Side-chain swaps in a minibinder against a BlaI/MecI/CopY family regulator

The binder covers a largely helical surface on its target, a BlaI/MecI/CopY family transcriptional regulator from Bacteroidota. Leucines, methionines and other nonpolar residues make up much of this surface, alongside glutamines, glutamates and lysines. All structures and outcomes here are computed predictions, not laboratory measurements.

Target sequence: MKLLSSNKPSEGELEILQILWKKEAATVREVYEEISLNKECAYTTTLKLMQIMFDKQLVVRDNSQKTHIYKPNVSKEKTQKLMLGKMVNSLFAGSTSQLILQALGSEKPSDAELEQIQDMLDKLKSE

Starting binder, 64 residues: MSPATERRLSEELGLLLLLAARVDSERVARRLARQARRVARRGNPRQRRETREFRILFFGSPED

Co-folded model of the target and the binder:
Amino acid sequence: MKLLSSNKPSEGELEILQILWKKEAATVREVYEEISLNKECAYTTTLKLMQIMFDKQLVVRDNSQKTHIYKPNVSKEKTQKLMLGKMVNSLFAGSTSQLILQALGSEKPSDAELEQIQDMLDKLKSE
Amino acid sequence: MSPATERRLSEELGLLLLLAARVDSERVARRLARQARRVARRGNPRQRRETREFRILFFGSPED
């Protein structure tokens, strides 16, 4: 199921997913308390986002008890791969290099490929 | 921002983020991601948003 073209996680949704990937399962309060360690956040904002994420199928919800427990419905690794591909396509629209195509479809880059990429970065910085 | 400047920033950001996602060393990956954040500060709202999303997704925080 491809969710990211129409159901892409927002920044706030990604922050919640990071918490759920670490905890494996959490209530809204547990997520809210974790977010609140690092920034100002209203409980109702977290609640609304987690309801939206359930509607978008980014999470699942266990309603068997009064306090609902949420779990991620997307893997971290698959989400990273899909969103990296989208980001690269967006940033390189209409001008995709062979190195980018190889990186999207191949294993880790070789030492030679890394040197070439570093050289390209150095040229971009000097301009 | 001129179209030429936008393209150069997009190419630099794309290369930095692709490298950050692929290198074995977390220290190097975080250095590349920090450099991408610095480049994105000069960018348009889309470039900044995509860089923040990457940092959250790969490193758990848009600020680190």
């Amino acid at each position: 199921m491809k969710l990211l073209s129409s159901n892409k996680p927002s920044e706030g949704e990604l922050e919640i997913l990071q918490i759920l990937w670490k905890k494996e399962a959490a209530t809204v309060r547990e997520v809210y308390e974790e977010i609140s360690l690092n920034k100002e956040c209203a409980y109702t904002t977290t609640l609304k986002l987690m309801q939206i994420m359930f509607d978008k199928q980014l999470v699942v919800r266990d309603n068997s008890q009064k306090t609902h427990i949420y779990k991620p419905n997307v893997s971290k690794e698959k989400t990273q791969k899909l969103m990296l591909g989208k980001m690269v396509n967006s940033l390189f629209a209409g001008s995709t290099s062979q190195l980018i195509l190889q990186a999207l479809g191949s294993e880790k880059p070789s030492d030679a490929e890394l040197e070439q990429i570093q050289d390209m970065l150095d040229k971009l910085k000097s301009e | 921002m001129s179209p030429a400047t936008e393209r150069r920033l997009s190419e630099e950001l794309g290369l930095l983020l692709l490298l950050a996602a692929r290198v074995d060393s977390e220290r190097v990956a975080r250095r590349l991601a920090r450099q991408a954040r610095r480049v994105a500060r000069r960018g348009n709202p889309r470039q900044r948003r995509e860089t923040r999303e990457f940092r959250i997704l790969f490193f758990g925080s848009p600020e680190d």

The binder's first helix lies against the target's C-terminal portion, from L84 to L121. Its third helix meets target residues between K8 and W21 and between T79 and S90. Each trial makes two swaps in the template, the best design so far, and they carry forward only where stated.

Trial 1. With R22->W and F58->V, predicted affinity falls sharply. In the template, binder R22 in the first helix hydrogen-bonds to the backbone of target E107, and binder F58 in the third rests against target Q80. The variant cannot be placed reliably, so the lost arginine, the lost ring or both may be responsible.

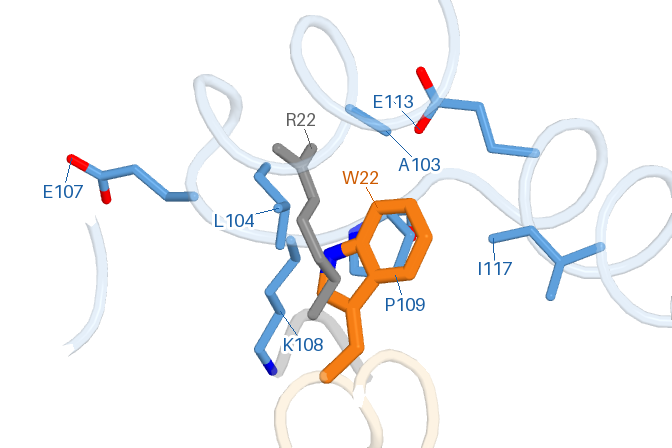
R22->W near target L104, E107 and K108, with the old side chain gray, the new one orange and target residues blue. Throughout, dashed lines are the polar contacts of just the one model drawn; the text goes by what most predictions agree on, which may be fewer bonds.

Trial 2. E53->A and I56->V, both in the third helix, lower predicted affinity. Binder position 53 gives up a salt bridge to target K8 and contact with L14, touching target E11 instead, while binder E50 takes over the bridge. Binder V56 keeps target L14, E15 and Q18 but no longer reaches E11. The smaller side chains may fill this patch less well.

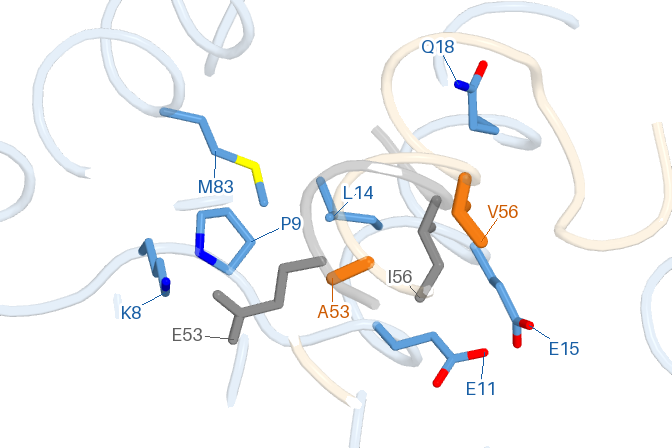
E53->A and I56->V with target K8, E11, L14, E15 and Q18.

Trial 3. Pairing G14->M with F54->I makes predicted affinity fall. Binder G14 only grazes target L91 and F92, whereas methionine contacts both, plus M87 and V88. Binder I54 keeps target L84 and M87 and adds M83. However, binder A21 leaves target L84, and two hydrogen bonds to target S90 disappear, suggesting that the new packing disturbs the fit nearby.

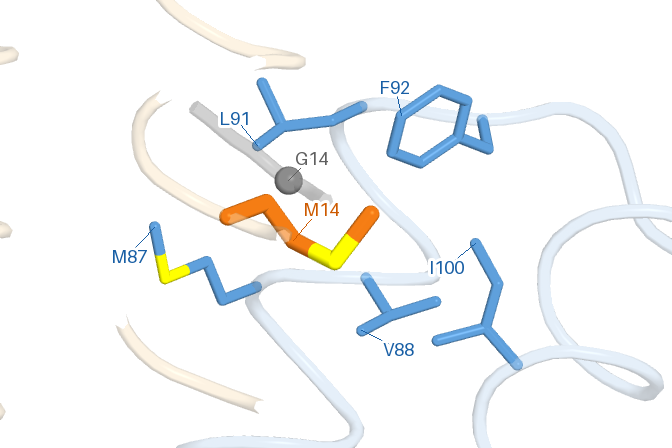
G14->M with target M87, V88, L91 and F92.

Trial 4. With E50->Y and E63->Y, predicted affinity rises. In the third helix, binder Y50 preserves the hydrogen bond to target S90 and adds packing against M87, S90 and L91, a mostly nonpolar patch. Binder loop position 63 has no lasting contact before or after, so position 50 is the likelier contributor, though it is not tested alone. Both swaps enter the template.

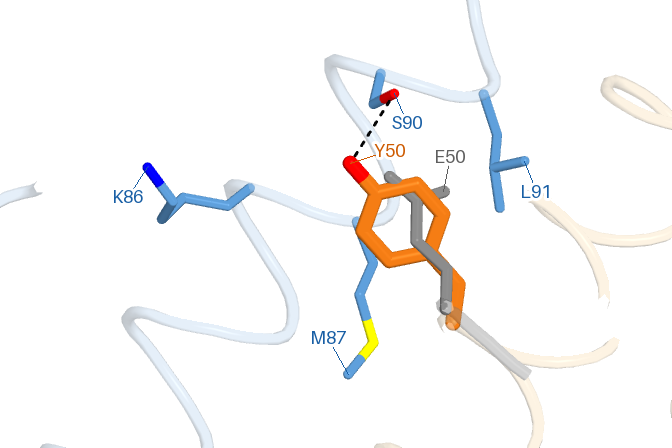
E50->Y with target K86, M87, S90 and L91.

Trial 5. R52->K and E53->N bring a fall in predicted affinity. Binder K52 maintains the salt bridge to target E11, while binder N53 stays on target L14 without bridging to K8. Binder Y50 also loses target L91, and binder R8 loses target E127, so the cost may be spread over several contacts.

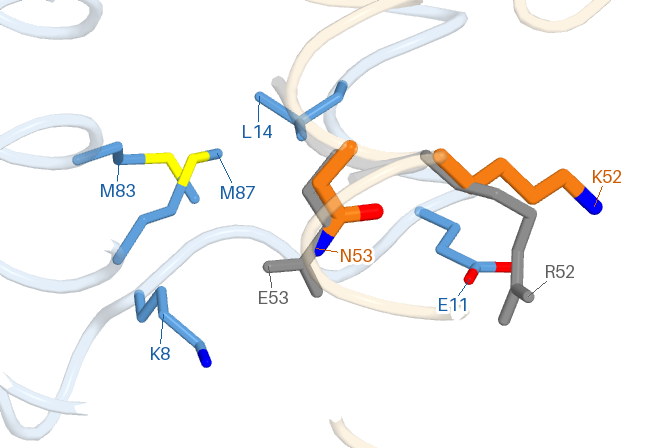
R52->K and E53->N with target K8, E11 and L14.

Trial 6. After F58->V and P62->A, predicted affinity falls steeply, and no dependable complex emerges. In the template, binder loop residue P62 merely brushes target E15, while binder F58 lies against target Q80. Two large falls now share F58->V, suggesting that a short, branched side chain cannot replace this ring.

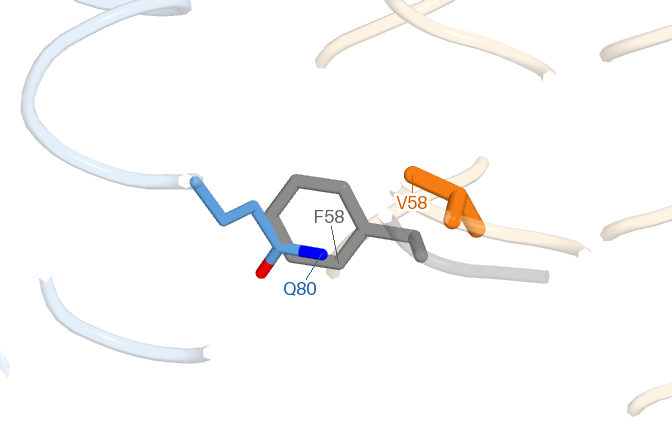
F58->V beside target Q80.

Trial 7. The first-helix swaps E11->R and E12->D cause a large fall in predicted affinity. The binder's glutamates lie against target F92 and K125, respectively, but the arginine scarcely reaches F92 and the shorter aspartate has no stable partner. The binder shifts, and its L15 loses target F92 and L121. One or both glutamates may help position this helix.

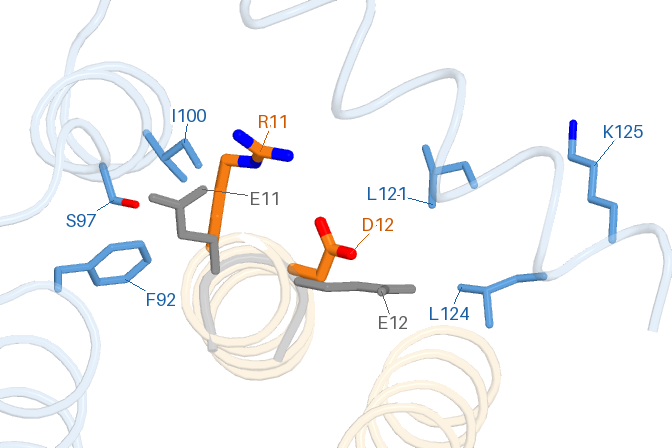
Binder E11->R and E12->D with target F92, L121 and K125.

Trial 8. With L16->I and R46->S, predicted affinity falls. Binder L16 contacts target L121, and binder R46 hydrogen-bonds to the side chain and backbone of target S90. Neither replacement holds a contact, plausibly because isoleucine branches differently and serine is too short.

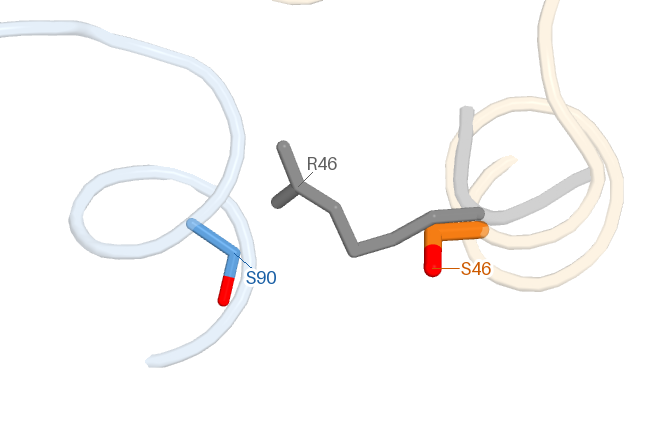
R46->S beside target S90.

Trial 9. A21->M and Y63->H send predicted affinity far down. Binder A21 sits against target L84, while binder Y63 has no regular partner. Methionine may crowd the close approach of the first helix, but the variant's placement is too uncertain to confirm this.

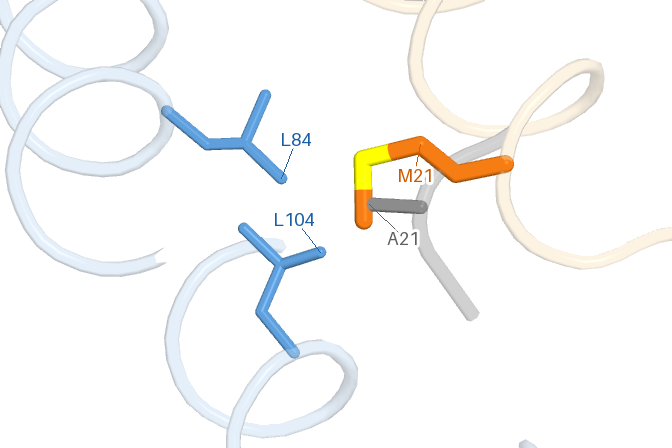
A21->M with target L84 and L104.

Trial 10. Combining R8->V with L57->H lowers predicted affinity greatly and leaves no reliable structure. Binder R8 touches target E127. Binder L57 nestles among target W21, T79, Q80 and M83, with backbone hydrogen bonds to Q18 and Q80. A polar histidine probably suits that pocket poorly, although the other swap may contribute.

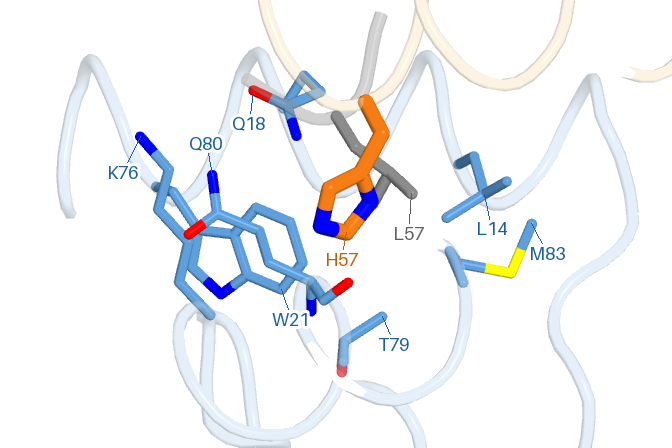
L57->H with target Q18, W21, T79, Q80 and M83.

Trial 11. V23->F and R46->T leave predicted affinity about level, and the template stands. Binder F23 reaches from a loop to target L114, where valine has no lasting contact, while binder T46 loses the hydrogen bonds to target S90. Either gain and loss cancel, or both matter little, which would implicate L16->I in trial 8.

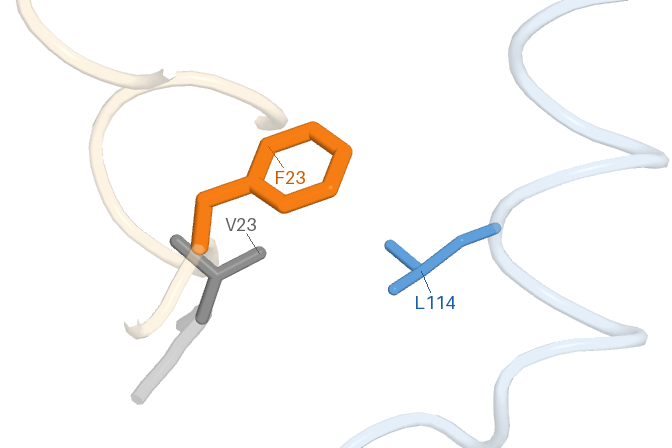
V23->F beside target L114.

Trial 12. Under I56->V and L57->I, predicted affinity falls. Binder V56 retains the template's contacts, and both positions keep their backbone hydrogen bonds. Binder I57 trades target M83 for L14, while binder F54 loses target L84 and binder Y50 loses target L91. Side-chain shape, beyond nonpolar character alone, appears to matter here.

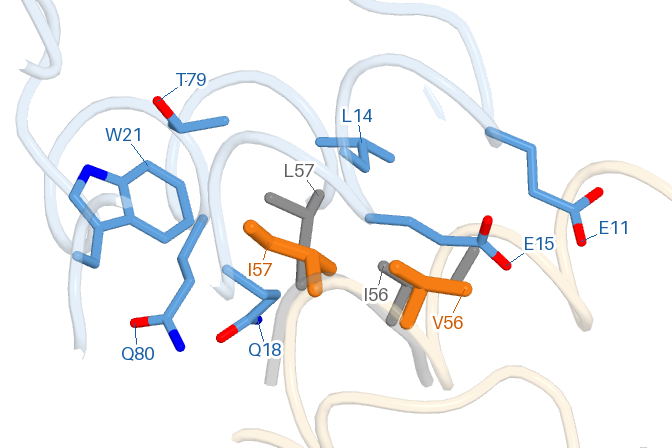
I56->V and L57->I with target L14, Q18, W21 and Q80.

Trial 13. A21->I together with E53->R reduces predicted affinity. Binder I21 still touches target L84, but binder R53 replaces the salt bridge to target K8 with a nearby like charge. The hydrogen bond from binder Y50 to target S90 also breaks. Repulsion, added bulk at position 21 or both could explain the fall.

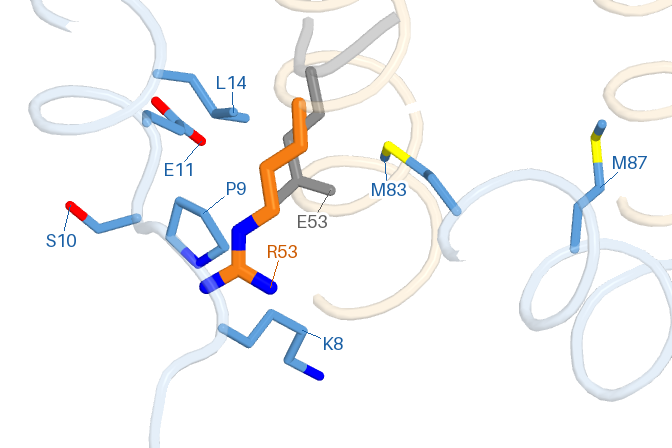
E53->R with target K8, L14 and M83.

Trial 14. With S10->Y and L19->W, predicted affinity drops sharply. In the template's first helix, S10 meets target L91 and L19 meets target I117. Large rings may not fit at one or both sites, though there is no trustworthy model of the variant to show it.

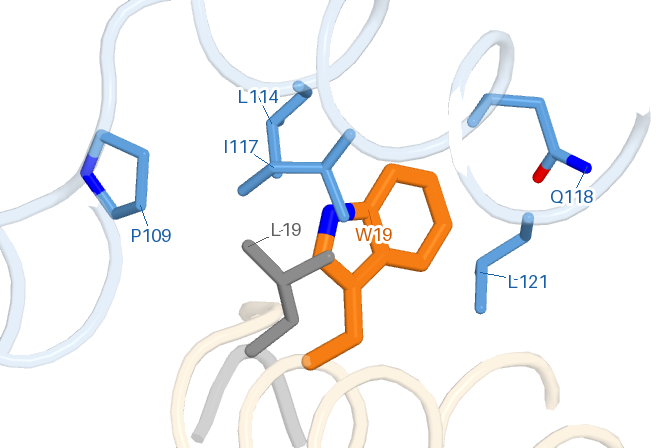
L19->W with target L114, I117 and L121.

Trial 15. R7->M and F58->L produce a steep fall in predicted affinity, with the binder's placement unresolved. Binder R7 has no persistent contact in the template, which points toward the loss of binder F58 against target Q80. All three trials that remove this ring fall heavily, although each includes a second swap.

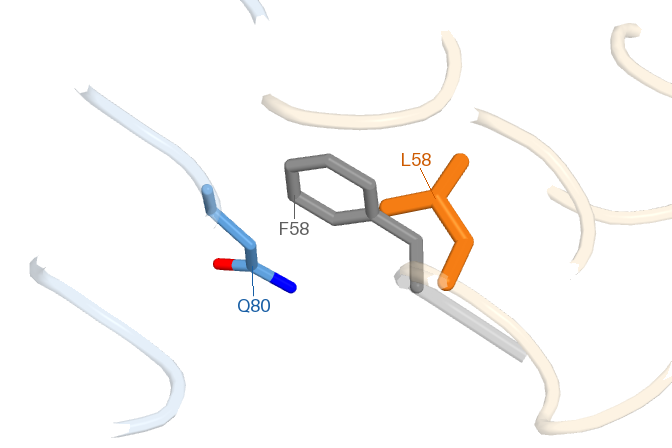
F58->L beside target Q80.

Trial 16. After E53->G and F54->Y, predicted affinity falls far, and no convincing complex forms. In the template, E53 contacts target K8 and L14, and F54 lies on target L84 and M87. Glycine may weaken the helix, and tyrosine may push a hydroxyl into nonpolar surroundings.

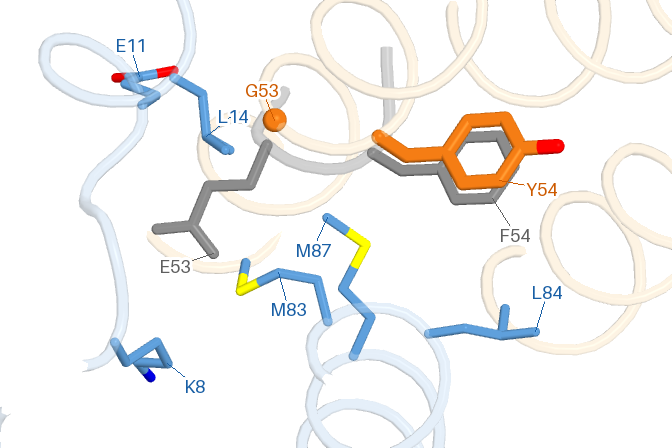
E53->G and F54->Y with target K8, L14, L84 and M87.

Trial 17. E53->I and R55->F raise predicted affinity. Binder I53 gives up target K8 and L14 to lie against target E11 and M87, removing a negative charge close to that glutamate. Binder position 55 has no steady contact in either form. The K8 salt bridge is thus dispensable, perhaps because nonpolar bulk and reduced repulsion compensate, though the swaps are not separated. Both join the template.

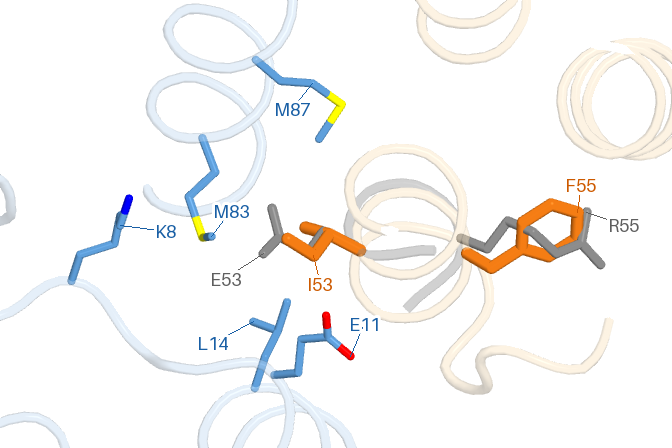
E53->I and R55->F with target K8, E11, L14 and M87.

Trial 18. With Y50->D and T51->V, predicted affinity rises. Binder D50 keeps target M87 but loses S90 and L91, and binder position 51 makes no lasting contact before or after. Packing against target E11 passes from binder I53 to I56. These contacts do not explain the gain. Both swaps are kept.

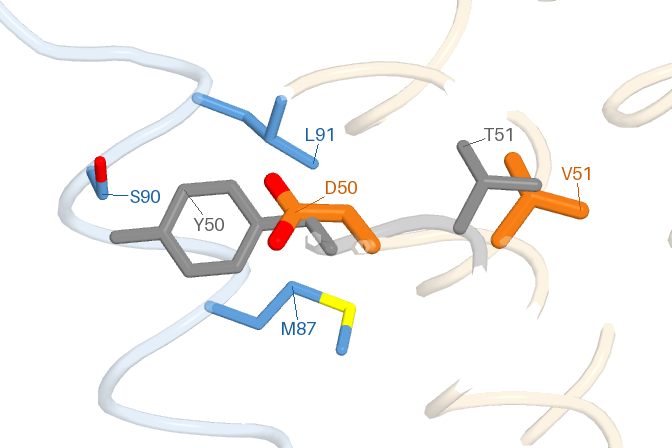
Y50->D and T51->V with target M87, S90 and L91.

The design from trial 18 is the best overall, with a confidently modelled interface and predicted affinity far above that of the start. Its net swaps are E50->D, T51->V, E53->I, R55->F and E63->Y.

Final sequence: MSPATERRLSEELGLLLLLAARVDSERVARRLARQARRVARRGNPRQRRDVRIFFILFFGSPYD

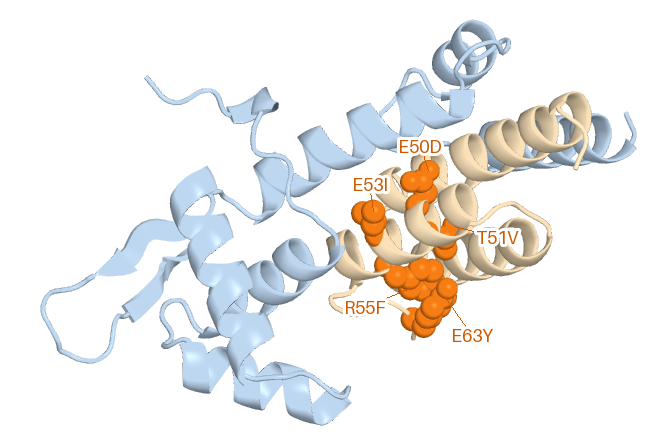
The final complex, with the target pale blue, the binder pale orange and side chains that differ from the start as orange spheres.

Against this target, the predictions favor two helices with closely fitted nonpolar faces. In the first, binder L15, L16, L18 and L19 cover target V88, I100, L104, I117 and L121, with small residues at binder positions 10, 14 and 21 and glutamates at 11 and 12. In the third, binder F54 lies on target L84 and M87, I56 on target L14 and E15, L57 among target T79, Q80 and M83, and F58 on target Q80 and L84. Binder R52 and D24 add salt bridges to target E11 and K108, and binder R22 bonds to the target backbone.

Among the paired swaps, the predictions prefer isoleucine at binder position 53 and aspartate at 50, where neither a ring nor a hydrogen bond to target S90 is required. They disfavor removing the ring at 58, reshaping 54, 56 or 57, enlarging the small first-helix residues, and placing glycine or a positive charge at 53. Because every trial changes two residues, each single-position preference remains an inference.